# Interface variants of a minibinder against a polymerase nucleotidyl transferase domain-containing protein

The target is a polymerase nucleotidyl transferase domain-containing protein from Eubacteriales.

Target sequence: MSQNVKIYKENYENLPGRFIEKIEHDIRYLLERDIAGLKRVYLFGSCARGNVRSSSDVDLMVVTEQKISDRALAADIRWSLDEPINGVRTDVVYKNEASEGMQGVFENVVNREKKMILEVLG

Starting binder sequence: SPEEEFEAEEERGWEALDQLRIDMKRTLSILKPFLSPKQEKELFNEMKKIYKAIVKLFMEIVREKRAQQ

The two are predicted to dock like this:
């Protein structure tokens, strides 16, 4: 089944080019994996704040309708996105729709700074 | 309950595997100054293969234990 998606390029287009390239690769990778119940992906951390350094990672929050039950797939995605492209690696945090709104010091910071980059429509 | 204890044990296993992944990546970072780019890629790929094999075995063990319930 093809996915109806929206990509929010305005939320990462002002980053240095190698970060844009990595983020676009990561979006394509995630869509190709056909993750069950994928709803949206957020950028957070230094890329979302716009203050990247040469050693910065891309930080992605992958939100699914329910907790990903295929734990091997979840691990494989983490390994695959961690592979550097032009020196840029990606860390992945998984959330589901029930856990996305949970509060805590870390969650509050991420929720304030996060920017949607991928949305699965319908 | 026995079901809750089994789920907690399985989750501790997944947490341990995630810590293993983190430690493998830290080791690669420490070794990086001694490696060519080709060697770094080779080591990364070997670590990934080892990790995936351990995950597969863990899942087989969990499946077998669940079937004994």
């Amino acid at each position: 089944m093809s996915q109806n998606v929206k990509i929010y390029k305005e939320n990462y287009e002002n980053l240095p080019g190698r970060f844009i390239e990595k983020i676009e690769h990561d979006i394509r990778y995630l869509l190709e994996r056909d993750i069950a119940g994928l709803k949206r992906v957020y950028l957070f951390g230094s890329c979302a704040r716009g203050n990247v350094r040469s050693s910065s990672d891309v930080d992605l929050m992958v939100v699914t309708e329910q907790k990903i039950s295929d734990r091997a797939l979840a691990a494989d995605i983490r390994w695959s996105l961690d592979e550097p492209i032009n020196g840029v690696r990606t860390d992945v945090v998984y959330k589901n729709e029930a856990s996305e709104g949970m509060q805590g010091v870390f969650e509050n910071v991420v929720n304030r700074e996060k920017k949607m980059i991928l949305e699965v429509l319908g | 309950s026995p079901e809750e204890e089994f789920e907690a044990e399985e989750e501790r296993g997944w947490e341990a595997l995630d810590q293993l992944r983190i430690d493998m990546k830290r080791t690669l970072s420490i070794l990086k100054p001694f490696l060519s780019p080709k060697q770094e890629k080779e080591l990364f790929n070997e670590m990934k293969k080892i990790y995936k094999a351990i995950v597969k075995l863990f899942m087989e063990i969990v499946r077998e234990k669940r079937a004994q319930q």

All structures and binding outcomes described here are computed predictions, and none has been measured.

## Contacts around target R71 and W79

The first design combines W14->L in binder helix 1 with F44->H in helix 2. In the starting binder, W14 lies against target R71, and F44 against target W79 and E83. On this prediction, the pair would make binding weaker. No reliable bound arrangement emerges, and this design alone cannot apportion the loss between its edits.

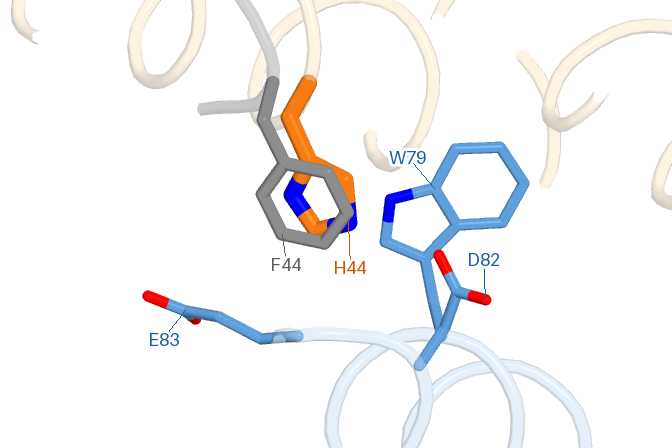
Binder edit F44->H near target W79, D82 and E83, with the old side chain in gray, the new in orange and target residues in blue. Here and below, any dashes link polar atoms that lie close in one sampled model; some don't hold up in repeat predictions, and the text doesn't count them.

The second design makes W14->L alone, replacing the ring that rests on target R71. This binder is a weaker predicted hit than the running best, which is still the starting sequence. It too cannot be placed with confidence, so the leucine is enough to cause a loss, perhaps because it offers the arginine no broad, flat face.

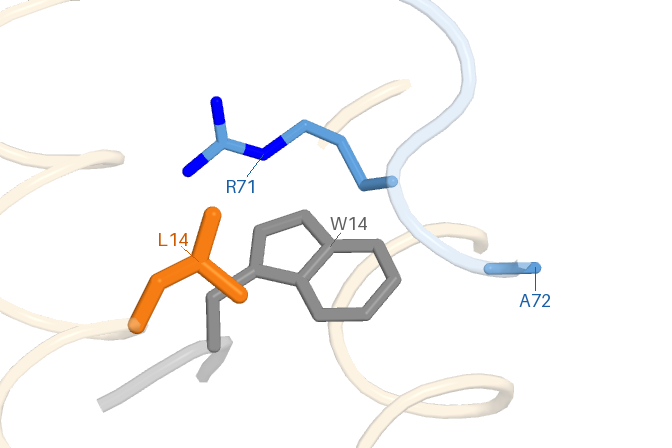
Binder edit W14->L beside target R71 and A72.

W14->R exchanges the same ring beside target R71 for a long, positive side chain. The edit is predicted to reduce affinity. The binding geometry is uncertain, but repulsion between the two arginines could compound the loss of aromatic packing.

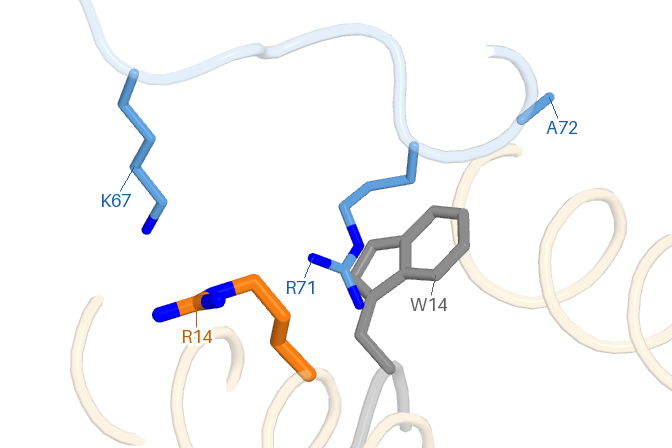
Binder edit W14->R with target K67, R71 and A72.

In helix 2, Y51->N puts a small amide in place of a ring that contacts target W79. Modelled target engagement is comparable to that of the running best, and the edit is not kept. Binder N51 still touches W79 and also forms a hydrogen bond to it, which may compensate for the smaller surface.

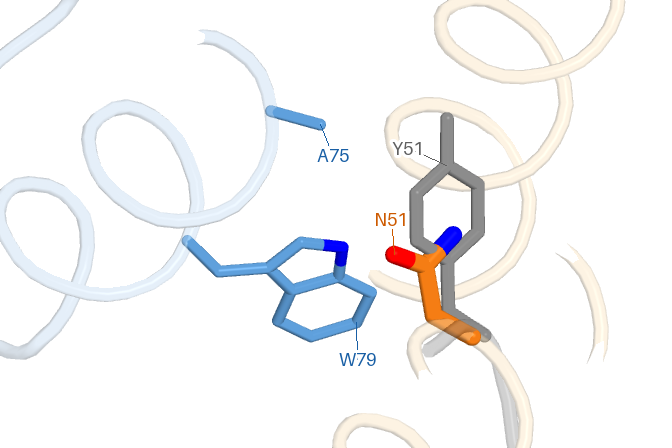
Binder edit Y51->N near target A75 and W79.

M24->Y alters a helix 1 residue that also leans on target W79. By this prediction, binding would be essentially no different, so the starting sequence stands. Binder Y24 keeps the W79 contact, while target A72 trades binder V55 for W14 as a partner. Either large side chain appears able to cover this part of the target tryptophan.

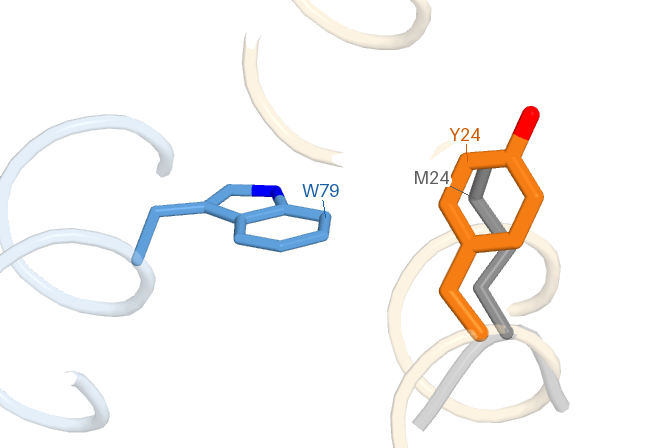
Binder edit M24->Y against target W79.

## The face of the target helix

The next design pairs W14->Y with K52->L. Binder W14 rests on target R71, and K52 forms a salt bridge with target D76. The resulting binder is a far stronger predicted hit and becomes the running best, carrying both edits forward. Y14 retains the R71 contact, and L52 settles against target A75 and D76. Elsewhere, binder D18 gains packing on target R78. Binder K25 now lies against target W79 and hydrogen-bonds to its backbone, giving up its packing on target D82 and its salt bridge to target D91. Leucine plausibly suits the small nonpolar surface of A75, although neither edit can be credited separately.

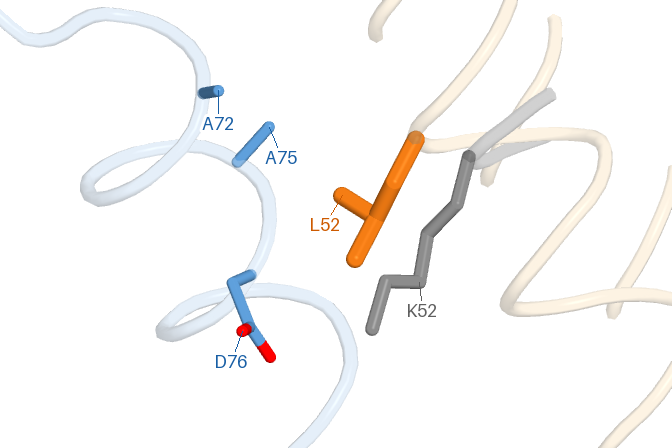
Binder edit K52->L over target A72, A75 and D76.

E11->I and M59->R are then made together. In the running best, binder E11 forms salt bridges with target K67 and R71, while M59 touches target R71 and A72. The pair is predicted to reduce affinity sharply, and no dependable complex is obtained. Removing a negative charge and adding a positive one near these basic target residues could each be unfavorable.

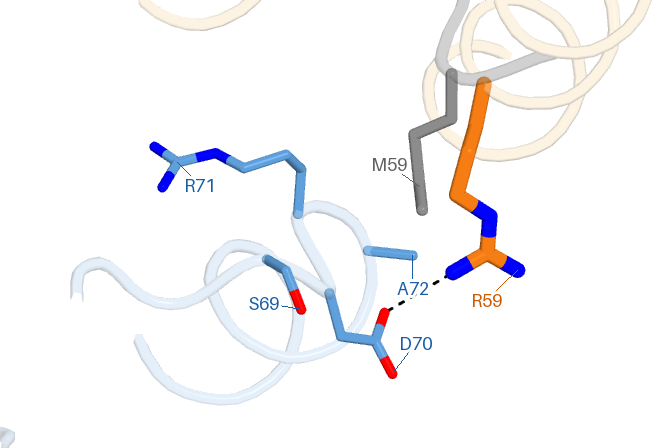
Binder edit M59->R near target S69, D70, R71 and A72.

Y14->R replaces the tyrosine lying on target R71. Computed engagement is greatly reduced relative to the running best, and the binder finds no well-defined position. Together with the earlier leucine and arginine variants, this suggests that R71 prefers an aromatic neighbor, as expected of a flat, positive group that can stack on rings.

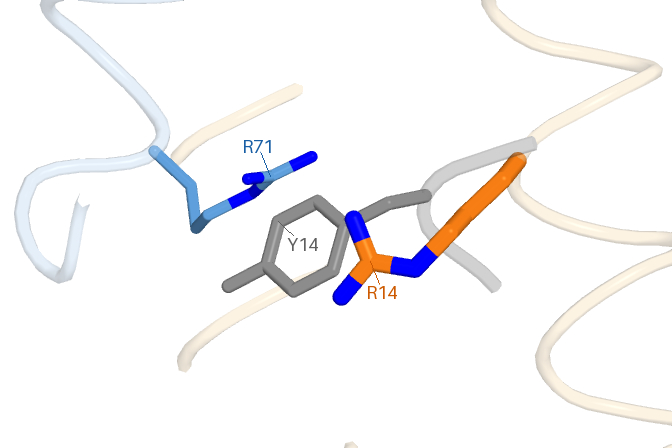
Binder edit Y14->R beside target R71.

R21->V shortens a binder arginine that contacts target R78 and W79, despite sharing the charge of R78. On this prediction, the edit would make binding far weaker. There is no trustworthy bound structure to inspect, but valine is probably too short to preserve the packing, and its branched side chain is less suited to a helix. Any relief from repulsion seems insufficient to compensate.

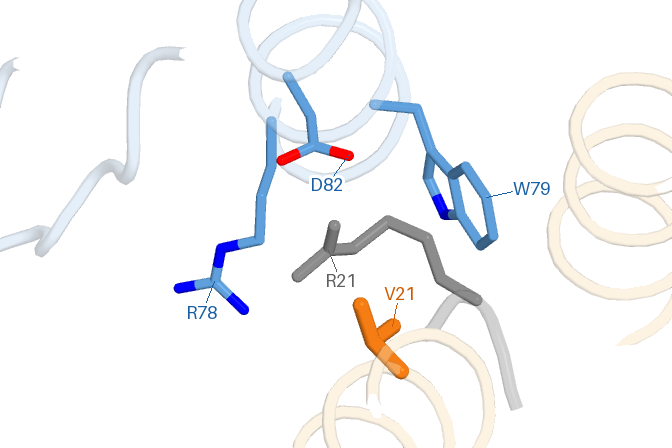
Binder edit R21->V with target R78, W79 and D82.

One helical turn along, K25->L replaces a lysine that touches target W79, hydrogen-bonds to its backbone and forms salt bridges with target D82 and E83. This binder is a stronger predicted hit than the running best and takes its place. L25 fits against target W79 and D82. Binder K41 gains a salt bridge to target E83, and binder F44 a backbone hydrogen bond with W79. Exposed salt bridges often contribute little because water competes for their charges, so nonpolar cover of the tryptophan may be worth more here.

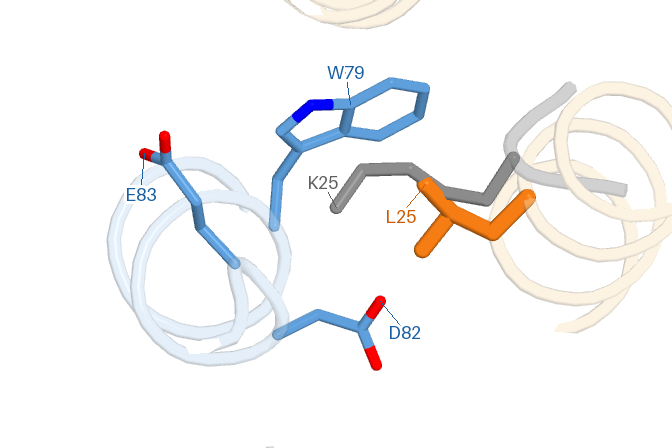
Binder edit K25->L near target W79, D82 and E83.

The following design combines E11->R with L52->F. Binder E11 pairs with target K67 and R71, and L52 sits on target A75 and D76. The prediction classes the combination as strongly affinity-reducing, and leaves the complex unresolved. The reversed charge could repel the basic residues, and phenylalanine could crowd the target helix, but these effects are not separated.

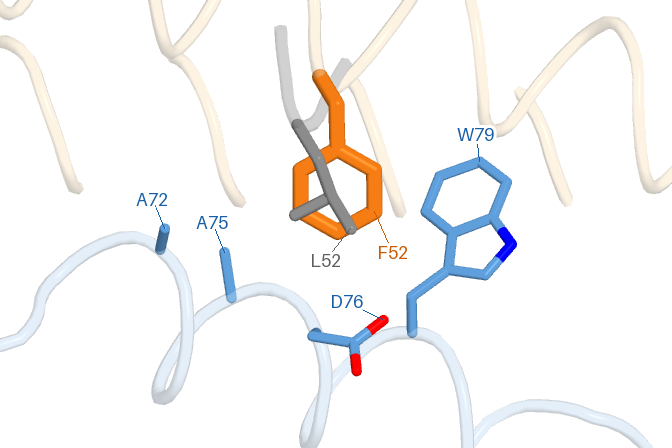
Binder edit L52->F with target A72, A75, D76 and W79.

R21->Q and K48->V neutralize two positive binder residues. R21 lies along target R78 and W79, while K48 touches W79, forms a salt bridge with target D76 and hydrogen-bonds to target S80. Modelled engagement falls far below that of the running best, with no credible placement of the binder. Valine cannot supply the polar bonds of K48, yet position 21 is already sensitive to replacement, so either edit or both may be responsible.

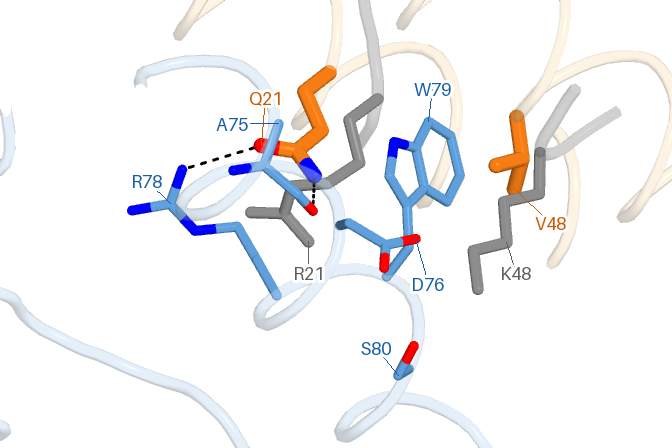
Binder edits R21->Q and K48->V around target A75, D76, R78, W79 and S80.

## Target R78, the acidic edge and neighboring contacts

D18->Y replaces a binder aspartate that both lies against target R78 and forms a salt bridge with it. On this prediction, binding would be weaker. Y18 keeps the packing without the charge pairing. Binder L25 loses contact with target D82, and binder F44 loses its backbone hydrogen bond with target W79 and its contact with target E83. Binder R21 gains a salt bridge to D82 and binder V55 reaches target R71, but these apparently do not offset the losses. A negative charge may be useful where binder R21 and target R78 approach each other.

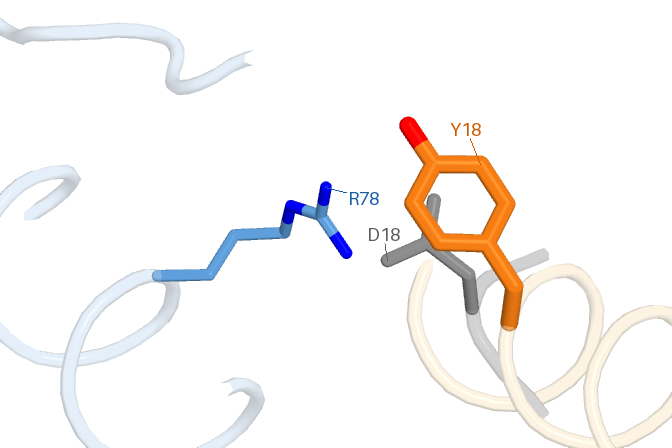
Binder edit D18->Y beside target R78.

F44->R changes a phenylalanine that contacts target W79 and E83 and shares a backbone hydrogen bond with W79. The binder is a stronger predicted hit than the running best, and the edit is carried forward. R44 gives up the W79 contacts, stays against E83 and forms a salt bridge with target D82. Matching this acidic end of the target helix probably outweighs the nearby positive charge of target R89.

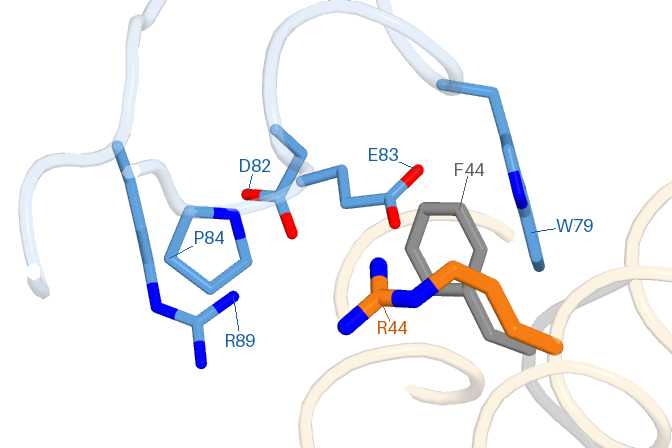
Binder edit F44->R among target W79, D82, E83, P84 and R89.

Y14->F removes the hydroxyl from the ring on target R71, while L52->K, in the same design, returns lysine to the position touching target A75 and D76. The edits are predicted to lower affinity greatly, and the bound arrangement is uncertain. Since position 14 remains aromatic, lost leucine packing is a plausible cause. Both designs that exchange lysine and leucine at position 52 also change position 14, however, so the tyrosine hydroxyl may matter instead or as well.

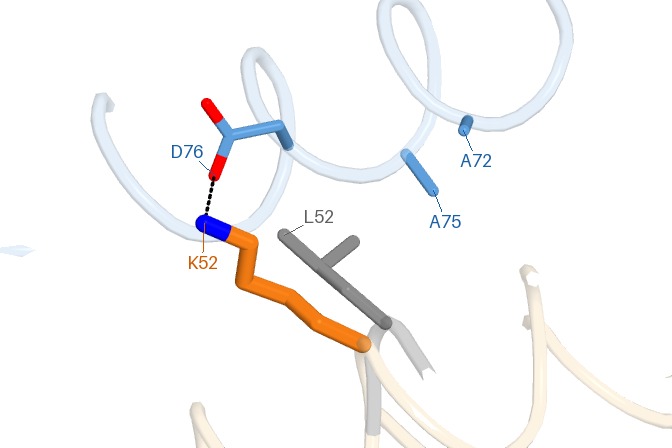
Binder edit L52->K over target A72, A75 and D76.

R21->Y substitutes a neutral ring for the arginine that meets target W79 and the like-charged target R78. Computed engagement is reduced relative to the running best. Y21 touches both residues and hydrogen-bonds to the backbone of R78. Binder R44, K48 and V55 gain packing on target W79, D76 and R71, respectively, whereas binder D18 and V55 lose packing on target R78 and A75. These contacts do not clearly explain the decline.

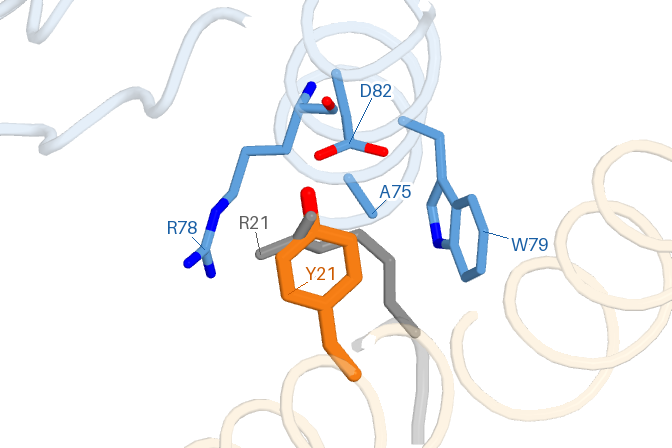
Binder edit R21->Y with target A75, R78, W79 and D82.

## The interface as a whole

The best design overall carries W14->Y, K25->L, F44->R and K52->L. It is predicted to bind far better than the starting sequence, and its interface is modelled with confidence.

Final binder sequence: SPEEEFEAEEERGYEALDQLRIDMLRTLSILKPFLSPKQEKELRNEMKKIYLAIVKLFMEIVREKRAQQ

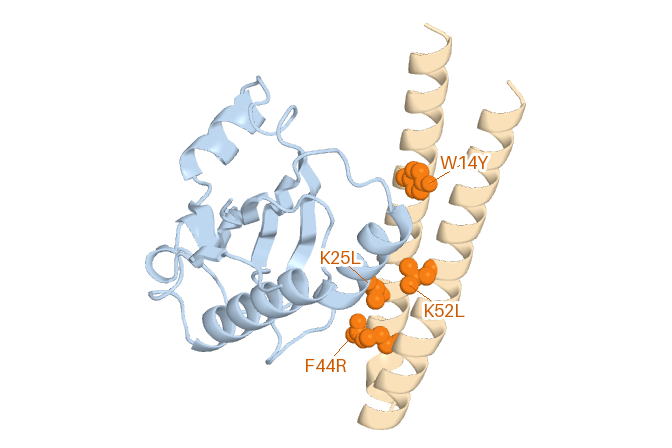
The whole final complex, with the target in pale blue, the binder in pale orange and side chains that differ from the start as orange spheres.

The predictions favor a binder that surrounds target W79 with substantial side chains, here R21, M24, L25, M47, K48 and Y51. Leucine is preferred to lysine at position 25, and arginine to valine or tyrosine at position 21, while Y24 and N51 are each tolerated in the starting binder. Along the target helix, binder L52, V55, K56 and M59 cover the surface around target A72 and A75. Leucine at position 52 is favored in combination with tyrosine at position 14, where an aromatic ring appears to suit target R71.

Around this packing, the predictions favor complementary charges: binder E11 toward target K67 and R71, binder D18 toward target R78, binder K48 toward target D76, and binder R44 toward target D82. Single edits support this at positions 18 and 44, whereas the evidence at 11 and 48 comes only from paired edits. The predictions argue against leucine or arginine at position 14, a short side chain at 21 and tyrosine in place of the acid at 18. Less directly, they also discourage a bulky ring at 52 and positive charges at 11 or 59, near target R71.